Engineer: The target is the DUF5678 domain-containing protein from Sphingomonas: MDALQEEIDRNFDSFQRVVHQFLPARKGQWALLRHGDVTSFYPTAGEAEGAGMDAYKDDIFSIQEVTEEVVDLGFFSHVVA

The starting antibody Fv, numbered sequentially along each chain, is: VH: QVQLQESGPGLVKPSETLSLTCTVSGFTVGSYWNHWVRQAPGKGLEWLGVIYSNGNTNYNTPFTSRLTISVDTSKNQFSLKLSSVTAADTAVYYCARSLATFFDHWGQGTLVTVSS VL: EIVLTQSPDFQSVTPKEKVTITCRASQSIYTTLHWYQQKPDQSPKLLIKHAKHLQSGIPSRFSGSGSGTDFTLTINSLEAEDAATYYCQQRNEGLVTFGQGTKLEIK

Here is the predicted structure of the unmutated complex.
């Protein structure tokens, strides 16, 4: 299992525990996540992804939409737009 | 090693359905966003559509009535069906994986010719 | 729909020269612009993501810049193996578009 997949899984699990704190105020925004922590929010997935590329040179991060509708897609559940 | 490989018939008759499968390895098909992109001979790249991790799809506007993208997680595959083909659908078809906005891995492509 | 317009469509270049290819978006796409190289009979290969971030394994002679609507791919000291067609690509609001391509040939 590679490092990015472990990061995605960790971030998804962590975000599920806290996402309610950002609703409804940030619904539809995109969280940038690193090592299990939410670091920042962006209006679009592209901005969040770009910010992650700027901040983390190892490219180990994920992004996730702030929404009530969480989708479990088996082994590695995540939302990326 | 992340790999994507297209498979399917290389020849399809006009008015029939073009059907292709992309088999992926090195990642789980449902964990990423998976796309179909095509390229007519001598022409540029044309995005067809995507299937998201949640199973939803989004199709390029000209194809909304003819295109179906689906996934089979048990086989680690995703598929393309394009109905009512004409000669204009002759192209090399690529499957590709994306993170949010860019394609980091592509299949090798398969030529599909629409001819009588 | 966001249209990406590349310039030039075609360029014949001498090895060791600096090559500049541009991509103009019909509306602002921030830095969400990516570059691909496609050699004859091959699939596209990611070169640059998010305007300026070099993909792992790509030679440092490739670089990118820009934001908003105007983006540039630069090849410093062109190599013969760089003969290819180059595409810019964006994704905003769920739809993906590619530029029409820029073909580079070596003299």
């Amino acid at each position: 299992m590679d490092a990015l997949q472990e990061e995605i899984d960790r971030n998804f699990d962590s975000f599920q525990r806290v996402v309610h704190q950002f609703l409804p105020a940030r619904k539809g925004q995109w969280a940038l996540l690193r090592h299990g922590d939410v670091t920042s929010f962006y209006p679009t997935a592209g901005e969040a992804e770009g910010a992650g590329m700027d901040a983390y040179k190892d490219d180990i991060f994920s992004i996730q939409e702030v929404t009530e509708e969480v989708v479990d897609l088996g082994f590695f559940s995540h939302v990326v737009a | 090693q992340v790999q994507l490989q297209e498979s399917g018939p290389g020849l399809v008759k006009p008015s029939e359905t073009l059907s292709l499968t992309c088999t992926v390895s090195g990642f789980t098909v449902g964990s990423y966003w998976n796309h179909w992109v095509r390229q007519a001979p001598g022409k540029g790249l044309e995005w067809l559509g995507v299937i998201y991790s949640n199973g939803n799809t989004n199709y390029n506007t000209p194809f909304t009535s003819r295109l179906t993208i689906s996934v089979d997680t048990s086989k680690n595959q995703f598929s393309l069906k394009l109905s009512s083909v004409t000669a204009a659908d002759t192209a090399v078809y690529y499957c590709a994986r994306s993170l949010a906005t860019f394609f980091d891995h592509w299949g090798q492509g398969t030529l599909v010719t629409v001819s009588s | 729909e966001i249209v990406l317009t590349q310039s030039p469509d075609f360029q014949s270049v001498t090895p060791k020269e600096k090559v500049t290819i541009t991509c103009r978006a019909s509306q602002s796409i921030y830095t969400t612009l990516h570059w691909y190289q496609q050699k004859p009979d091959q699939s596209p290969k990611l070169l640059i993501k998010h305007a300026k971030h070099l993909q792992s394994g790509i030679p440092s002679r490739f670089s990118g810049s820009g934001s908003g609507t105007d983006f540039t791919l630069t090849i410093n000291s062109l190599e013969a193996e760089d003969a290819a067609t180059y595409y810019c690509q964006q994704r905003n609001e769920g739809l993906v578009t590619f530029g029409q391509g820029t073909k580079l040939e070596i003299k």

Analyst: Every structure and effect on binding here is a computed prediction, presumably a reasonable guess, and none is measured.

Engineer: In the first trial, is the target predicted to be bound less tightly after light Y30F?

Analyst: No, about equally tightly, so the starting design stays. Light Y30 in CDR-L1 rests against target E47, while phenylalanine, lacking the hydroxyl, makes no lasting contact. That interaction seems dispensable.

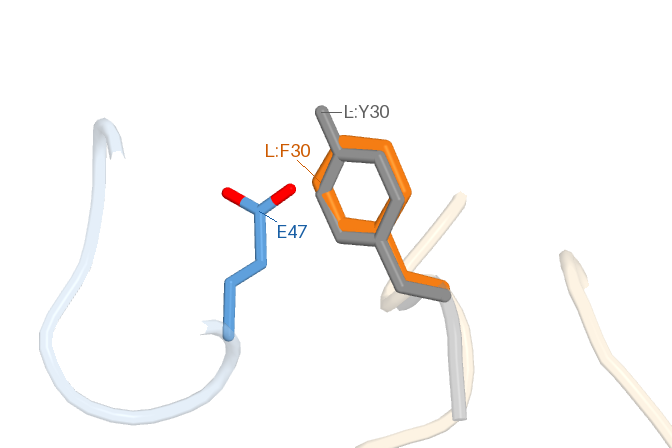
Light Y30F, with the old side chain gray, the new one orange and target E47 blue. These views use one predicted model apiece and draw its polar contacts as dashes; some don't hold up in repeat predictions, and the text doesn't count them.

Engineer: Does heavy S31Y tighten or loosen the modelled complex?

Analyst: It tightens it, and the change is kept. This CDR-H1 serine lies against target F76. Tyrosine instead covers target Q5, I8 and D9 and hydrogen-bonds to D9, probably because it is long enough to reach along that helix. Heavy T28 also gains a backbone hydrogen bond to target Q5.

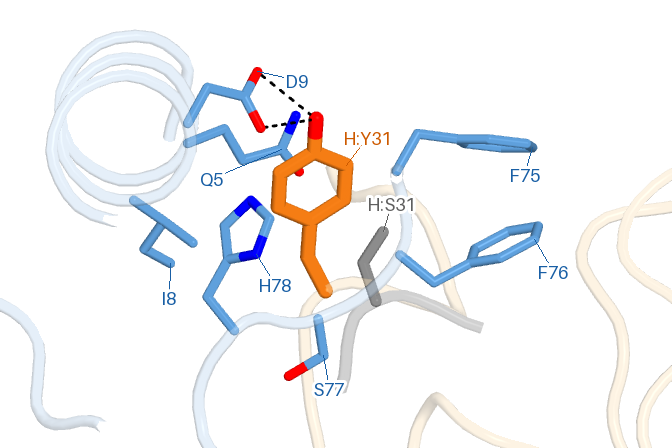
Heavy S31Y among target Q5, I8, D9 and F76.

Engineer: Does heavy Y31D do anything to predicted binding?

Analyst: Yes, it weakens it, so tyrosine stays. Aspartate cannot be placed reliably, leaving its contacts unknown. Presumably it is too short to replace the ring's packing and is repelled by target D9.

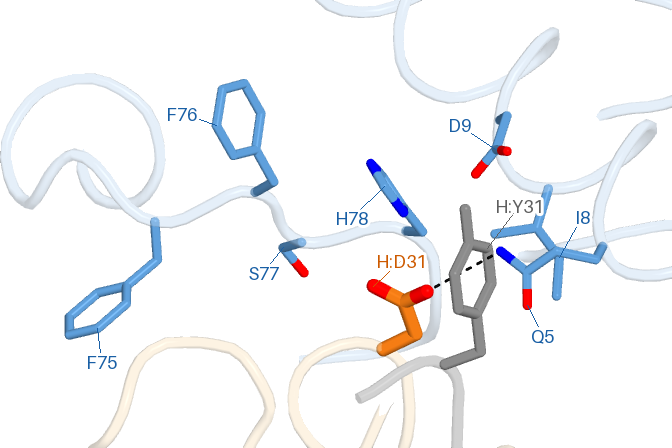
Heavy Y31D near target Q5, I8 and D9.

Engineer: For light H50K, which way does predicted binding move, if at all?

Analyst: Sharply downward, so the change is dropped. Light H50 in CDR-L2 fits against target G46, E49 and G50 and hydrogen-bonds to E49. Lysine yields no dependable structure. My inference is that a flat ring suits the helix surface left open by those glycines, and a flexible positive chain cannot replace it.

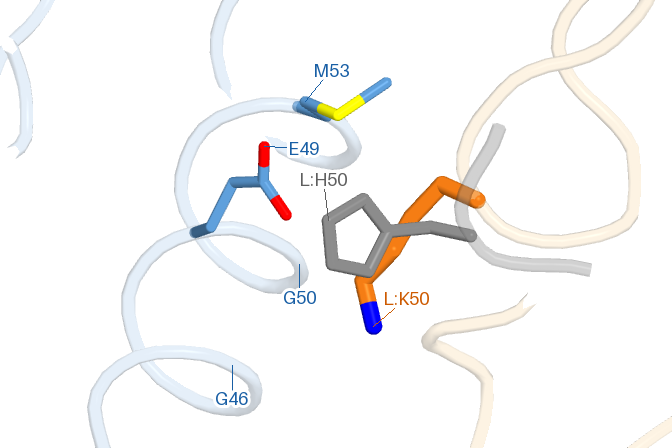
Light H50K beside target G46, E49, G50 and M53.

Engineer: Is heavy Y32F a predicted improvement over the best design so far?

Analyst: Yes, and it carries forward. Tyrosine at this CDR-H1 position touches target L4, whereas phenylalanine also reaches Q5 and I8. The binder shifts, and heavy R97 gains a salt bridge with target D2, though heavy A100 loses its packing against target E49. Removing the hydroxyl may let the ring settle into a largely nonpolar patch.

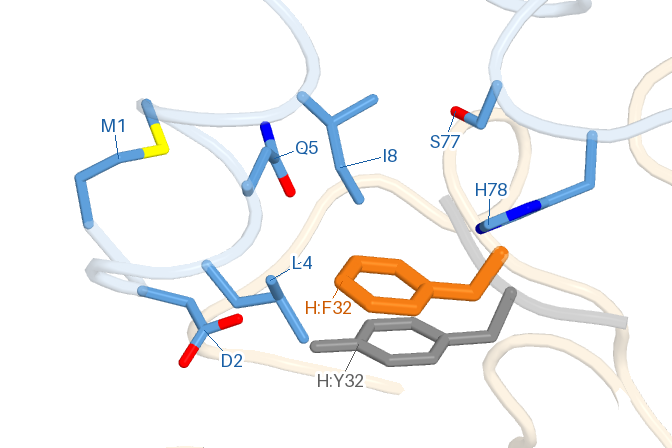
Heavy Y32F with target D2, L4, Q5 and I8.

Engineer: Should we expect the target to be held less tightly after light Y30G?

Analyst: No, more tightly, so glycine is kept. The contact with target E47 disappears, and elsewhere heavy S53 meets target S77. Phenylalanine also lost E47 without any benefit, so the gain may come from removing the ring or freeing the CDR-L1 backbone.

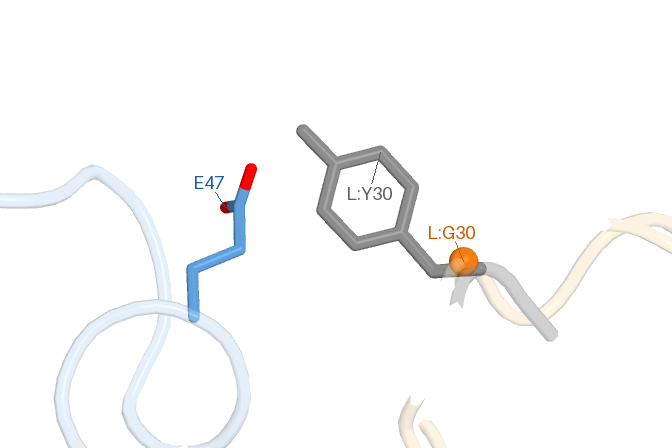
Light Y30G beside target E47.

Engineer: In the model, does heavy R97G tighten or loosen the complex?

Analyst: It loosens it greatly, and arginine stays. Heavy R97, at the base of CDR-H3, forms the salt bridge with target D2, which glycine cannot make. The variant's placement is uncertain, so lost support for the loop could matter too.

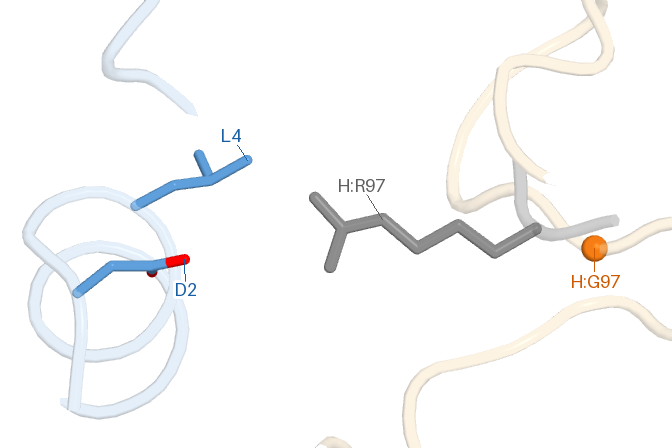
Heavy R97G near target D2 and L4.

Engineer: Does heavy T101Q affect computed binding at all?

Analyst: Yes, it weakens it severely and is discarded. Heavy T101 in CDR-H3 hydrogen-bonds to target E49 through both backbone and side chain. Glutamine keeps the backbone bond and lies against target G46 and E49, but that packing apparently cannot replace the hydroxyl's bond.

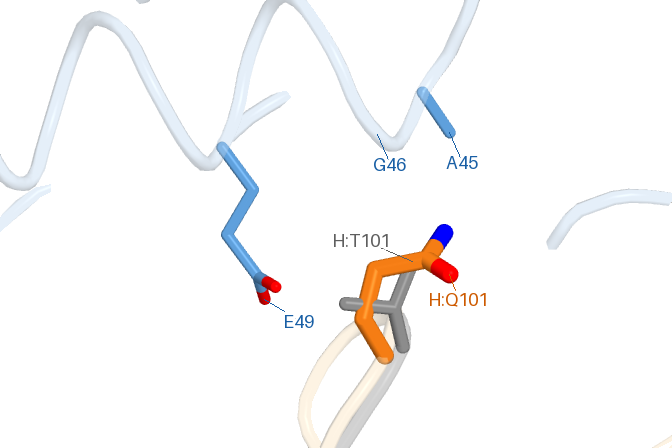
Heavy T101Q with target A45, G46 and E49.

Engineer: What is the direction of any predicted effect from light R91D?

Analyst: Upward: binding improves, making this the best design so far. Neither residue at this CDR-L3 position holds a steady contact with the target, and heavy S53 loses target S77, so the contacts don't explain the gain.

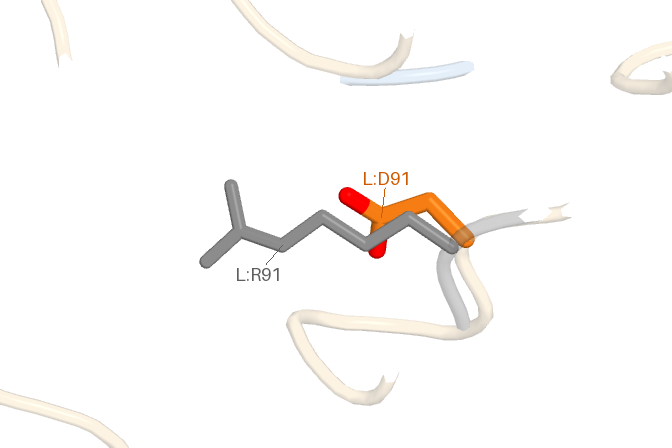
Light R91D, with no target residue close enough to draw.

Engineer: Does heavy T101I improve on the best design so far?

Analyst: No, it's predicted to be a large step backward, so threonine remains. Like glutamine, isoleucine touches target G46 and E49 and keeps the backbone bond while losing the side-chain bond. Since it branches as threonine does, the missing hydroxyl looks the likelier cause.

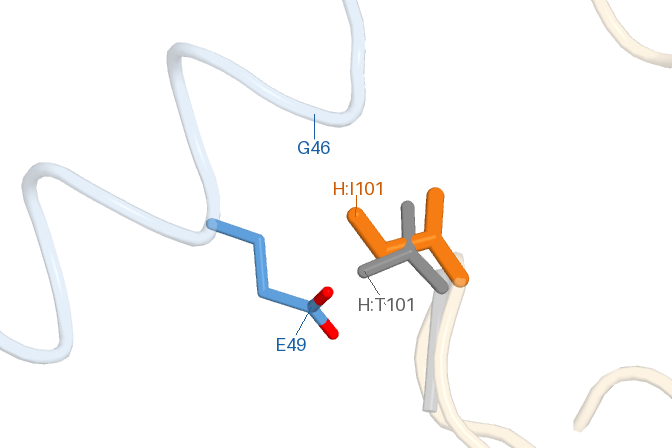
Heavy T101I with target G46 and E49.

Engineer: Will the modelled grip on the target be weaker after heavy N54W?

Analyst: No, about the same, and the change isn't kept. Heavy N54 in CDR-H2 only grazes target E69, V71 and F76. Tryptophan rests on target W30 and V71, but heavy Y31 loses target L73, so gains and losses may cancel.

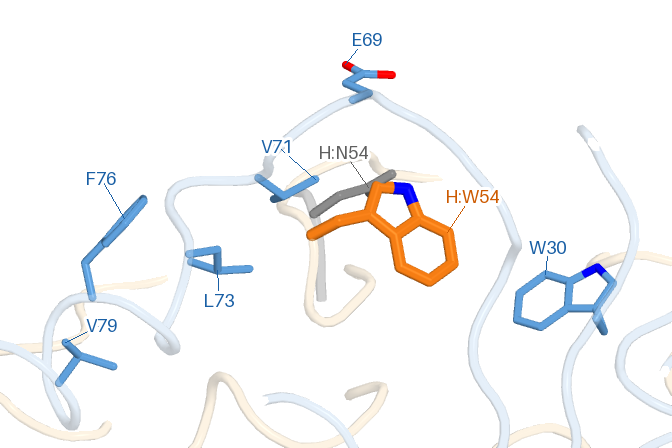
Heavy N54W among target W30, E69, V71, L73 and F76.

Engineer: And does heavy N54T tighten or loosen the complex?

Analyst: Neither; the modelled binding is essentially unchanged, so asparagine stays. Threonine trades glancing contacts for packing against target V71. With both a small and a large replacement neutral, touching V71 seems to offer little.

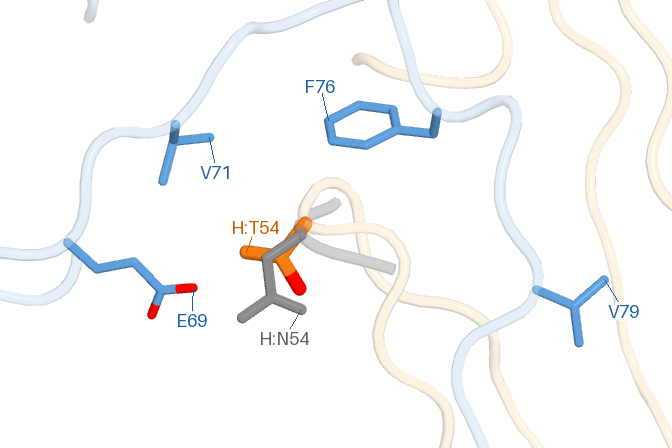
Heavy N54T near target E69, V71, F76 and V79.

Engineer: Does heavy Y31R make any difference to predicted binding?

Analyst: Not really, so tyrosine is retained. Arginine still lies along target Q5 and D9 and forms a salt bridge with D9, but gives up the ring's contacts with target I8, L73 and G74. Charge pairing plausibly offsets the lost packing.

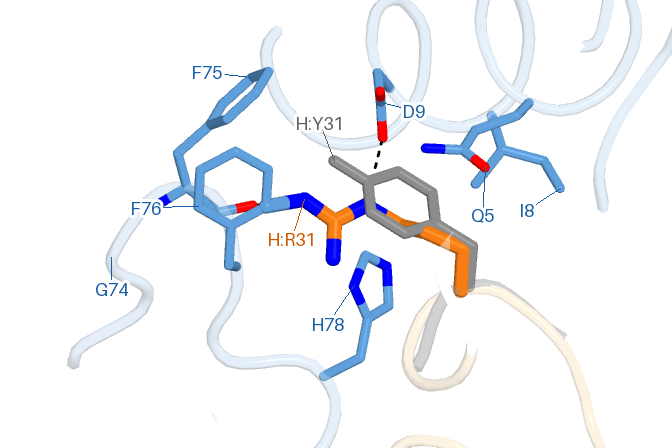
Heavy Y31R with target Q5, I8, D9 and G74.

Engineer: Which way, if either, does heavy F27D move computed binding?

Analyst: Downward, so it is dropped. Heavy F27 in CDR-H1 only brushes target D2 and Q5. Aspartate hydrogen-bonds to Q5, but the binder shifts: heavy T28 loses its bonds to that residue, and heavy V2 leaves target D2. The phenylalanine may help by holding the loop in shape.

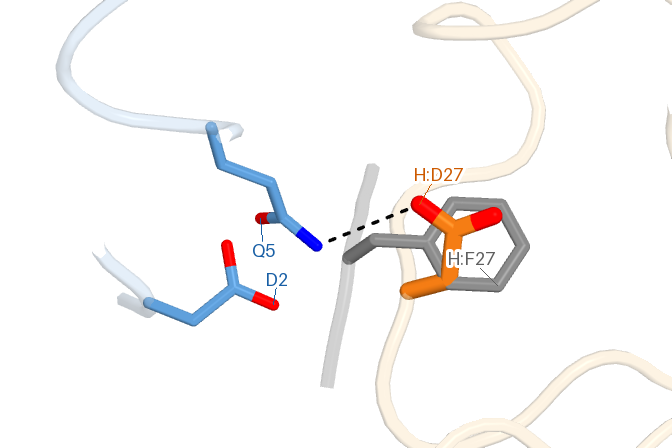
Heavy F27D beside target D2 and Q5.

Engineer: Is heavy S53P an improvement over the best design so far?

Analyst: No, it's predicted to be on par, and serine stays. This CDR-H2 serine skims target V71, L73 and F76, and proline skims just V71 and L73. Neither engages that loop firmly, which may explain the tolerance.

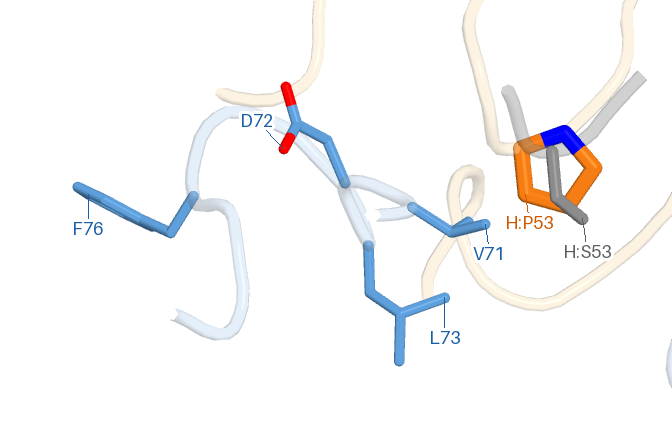
Heavy S53P near target V71, D72, L73 and F76.

Engineer: Is the target expected to be bound less tightly after heavy I51L?

Analyst: No, about as tightly, so isoleucine remains. Neither of these similar nonpolar residues makes sustained contact from this CDR-H2 position. Heavy V2 loses its contact with target D2 at no evident cost.

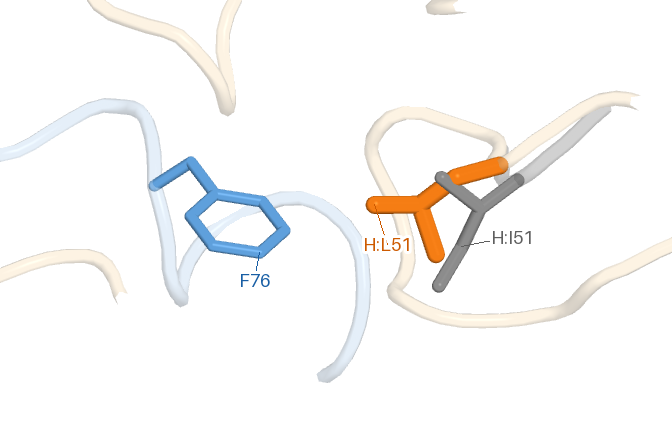
Heavy I51L with target F76.

Engineer: Does heavy F102H make the modelled complex tighter or looser?

Analyst: Neither, and it isn't carried forward. Heavy F102 in CDR-H3 sits against target E49 and M53. Histidine keeps E49 and adds a hydrogen bond to it but loses M53, which looks like an even exchange of nonpolar for polar contact.

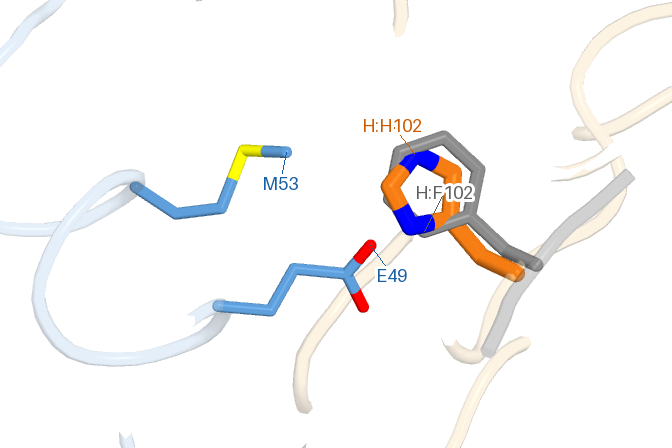
Heavy F102H beside target E49 and M53.

Engineer: Does heavy N56F do anything to binding?

Analyst: Not really; it's predicted to be neutral and is left out. Heavy N56 in CDR-H2 has no stable contact, and phenylalanine only just reaches target E69, an unpromising partner for a nonpolar ring.

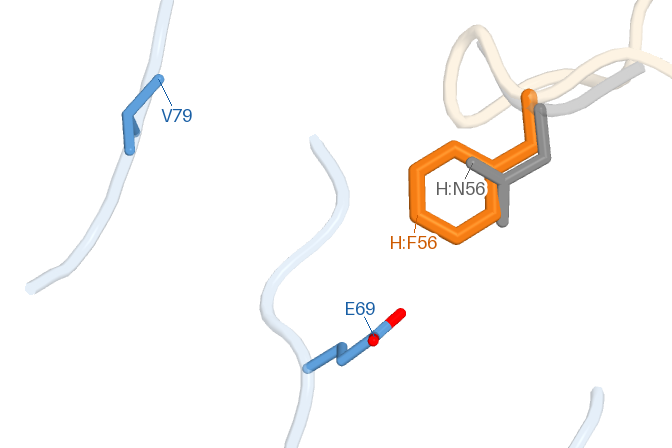
Heavy N56F near target E69 and V79.

Engineer: Which design ranks best overall?

Analyst: The one carrying heavy S31Y+Y32F and light Y30G+R91D. It is predicted to bind far better than the start, with a confidently modelled interface. Its sequence is: VH: QVQLQESGPGLVKPSETLSLTCTVSGFTVGYFWNHWVRQAPGKGLEWLGVIYSNGNTNYNTPFTSRLTISVDTSKNQFSLKLSSVTAADTAVYYCARSLATFFDHWGQGTLVTVSS VL: EIVLTQSPDFQSVTPKEKVTITCRASQSIGTTLHWYQQKPDQSPKLLIKHAKHLQSGIPSRFSGSGSGTDFTLTINSLEAEDAATYYCQQDNEGLVTFGQGTKLEIK

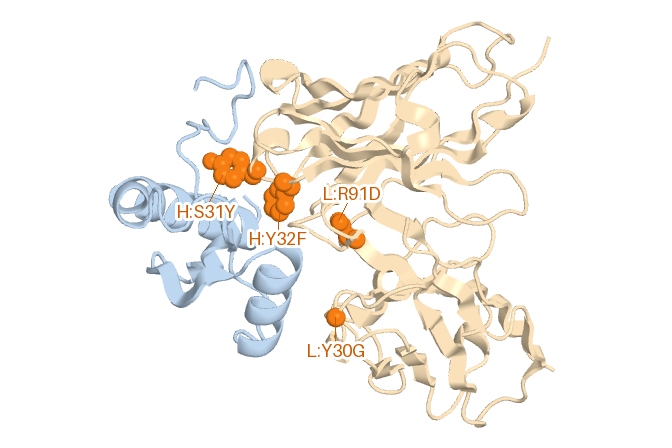
The final complex, with the target pale blue, the binder pale orange and side chains that differ from the start as orange spheres.

Engineer: What does this target want from a binder?

Analyst: The predictions favor holding two patches. Along target D2 to D9, they favor a long hydrogen-bond donor at heavy 31, either tyrosine or arginine, phenylalanine over tyrosine at heavy 32, and heavy R97 paired with target D2. Heavy T28 bonds to target Q5, probably supported by heavy F27.

Around target E49, they favor the hydroxyl of heavy T101 and the ring of light H50, both hydrogen-bonded to that glutamate, with phenylalanine or histidine at heavy 102. Light K49 and H53 extend this patch to target M53, D54 and D59, though neither is varied here.

Away from direct contact, they prefer glycine at light 30 and aspartate at light 91, for unclear reasons, while the CDR-H2 changes make little difference. They argue against aspartate at heavy 27 or 31, and most strongly against glycine at heavy 97, lysine at light 50, and trading the hydroxyl at heavy 101 for more bulk.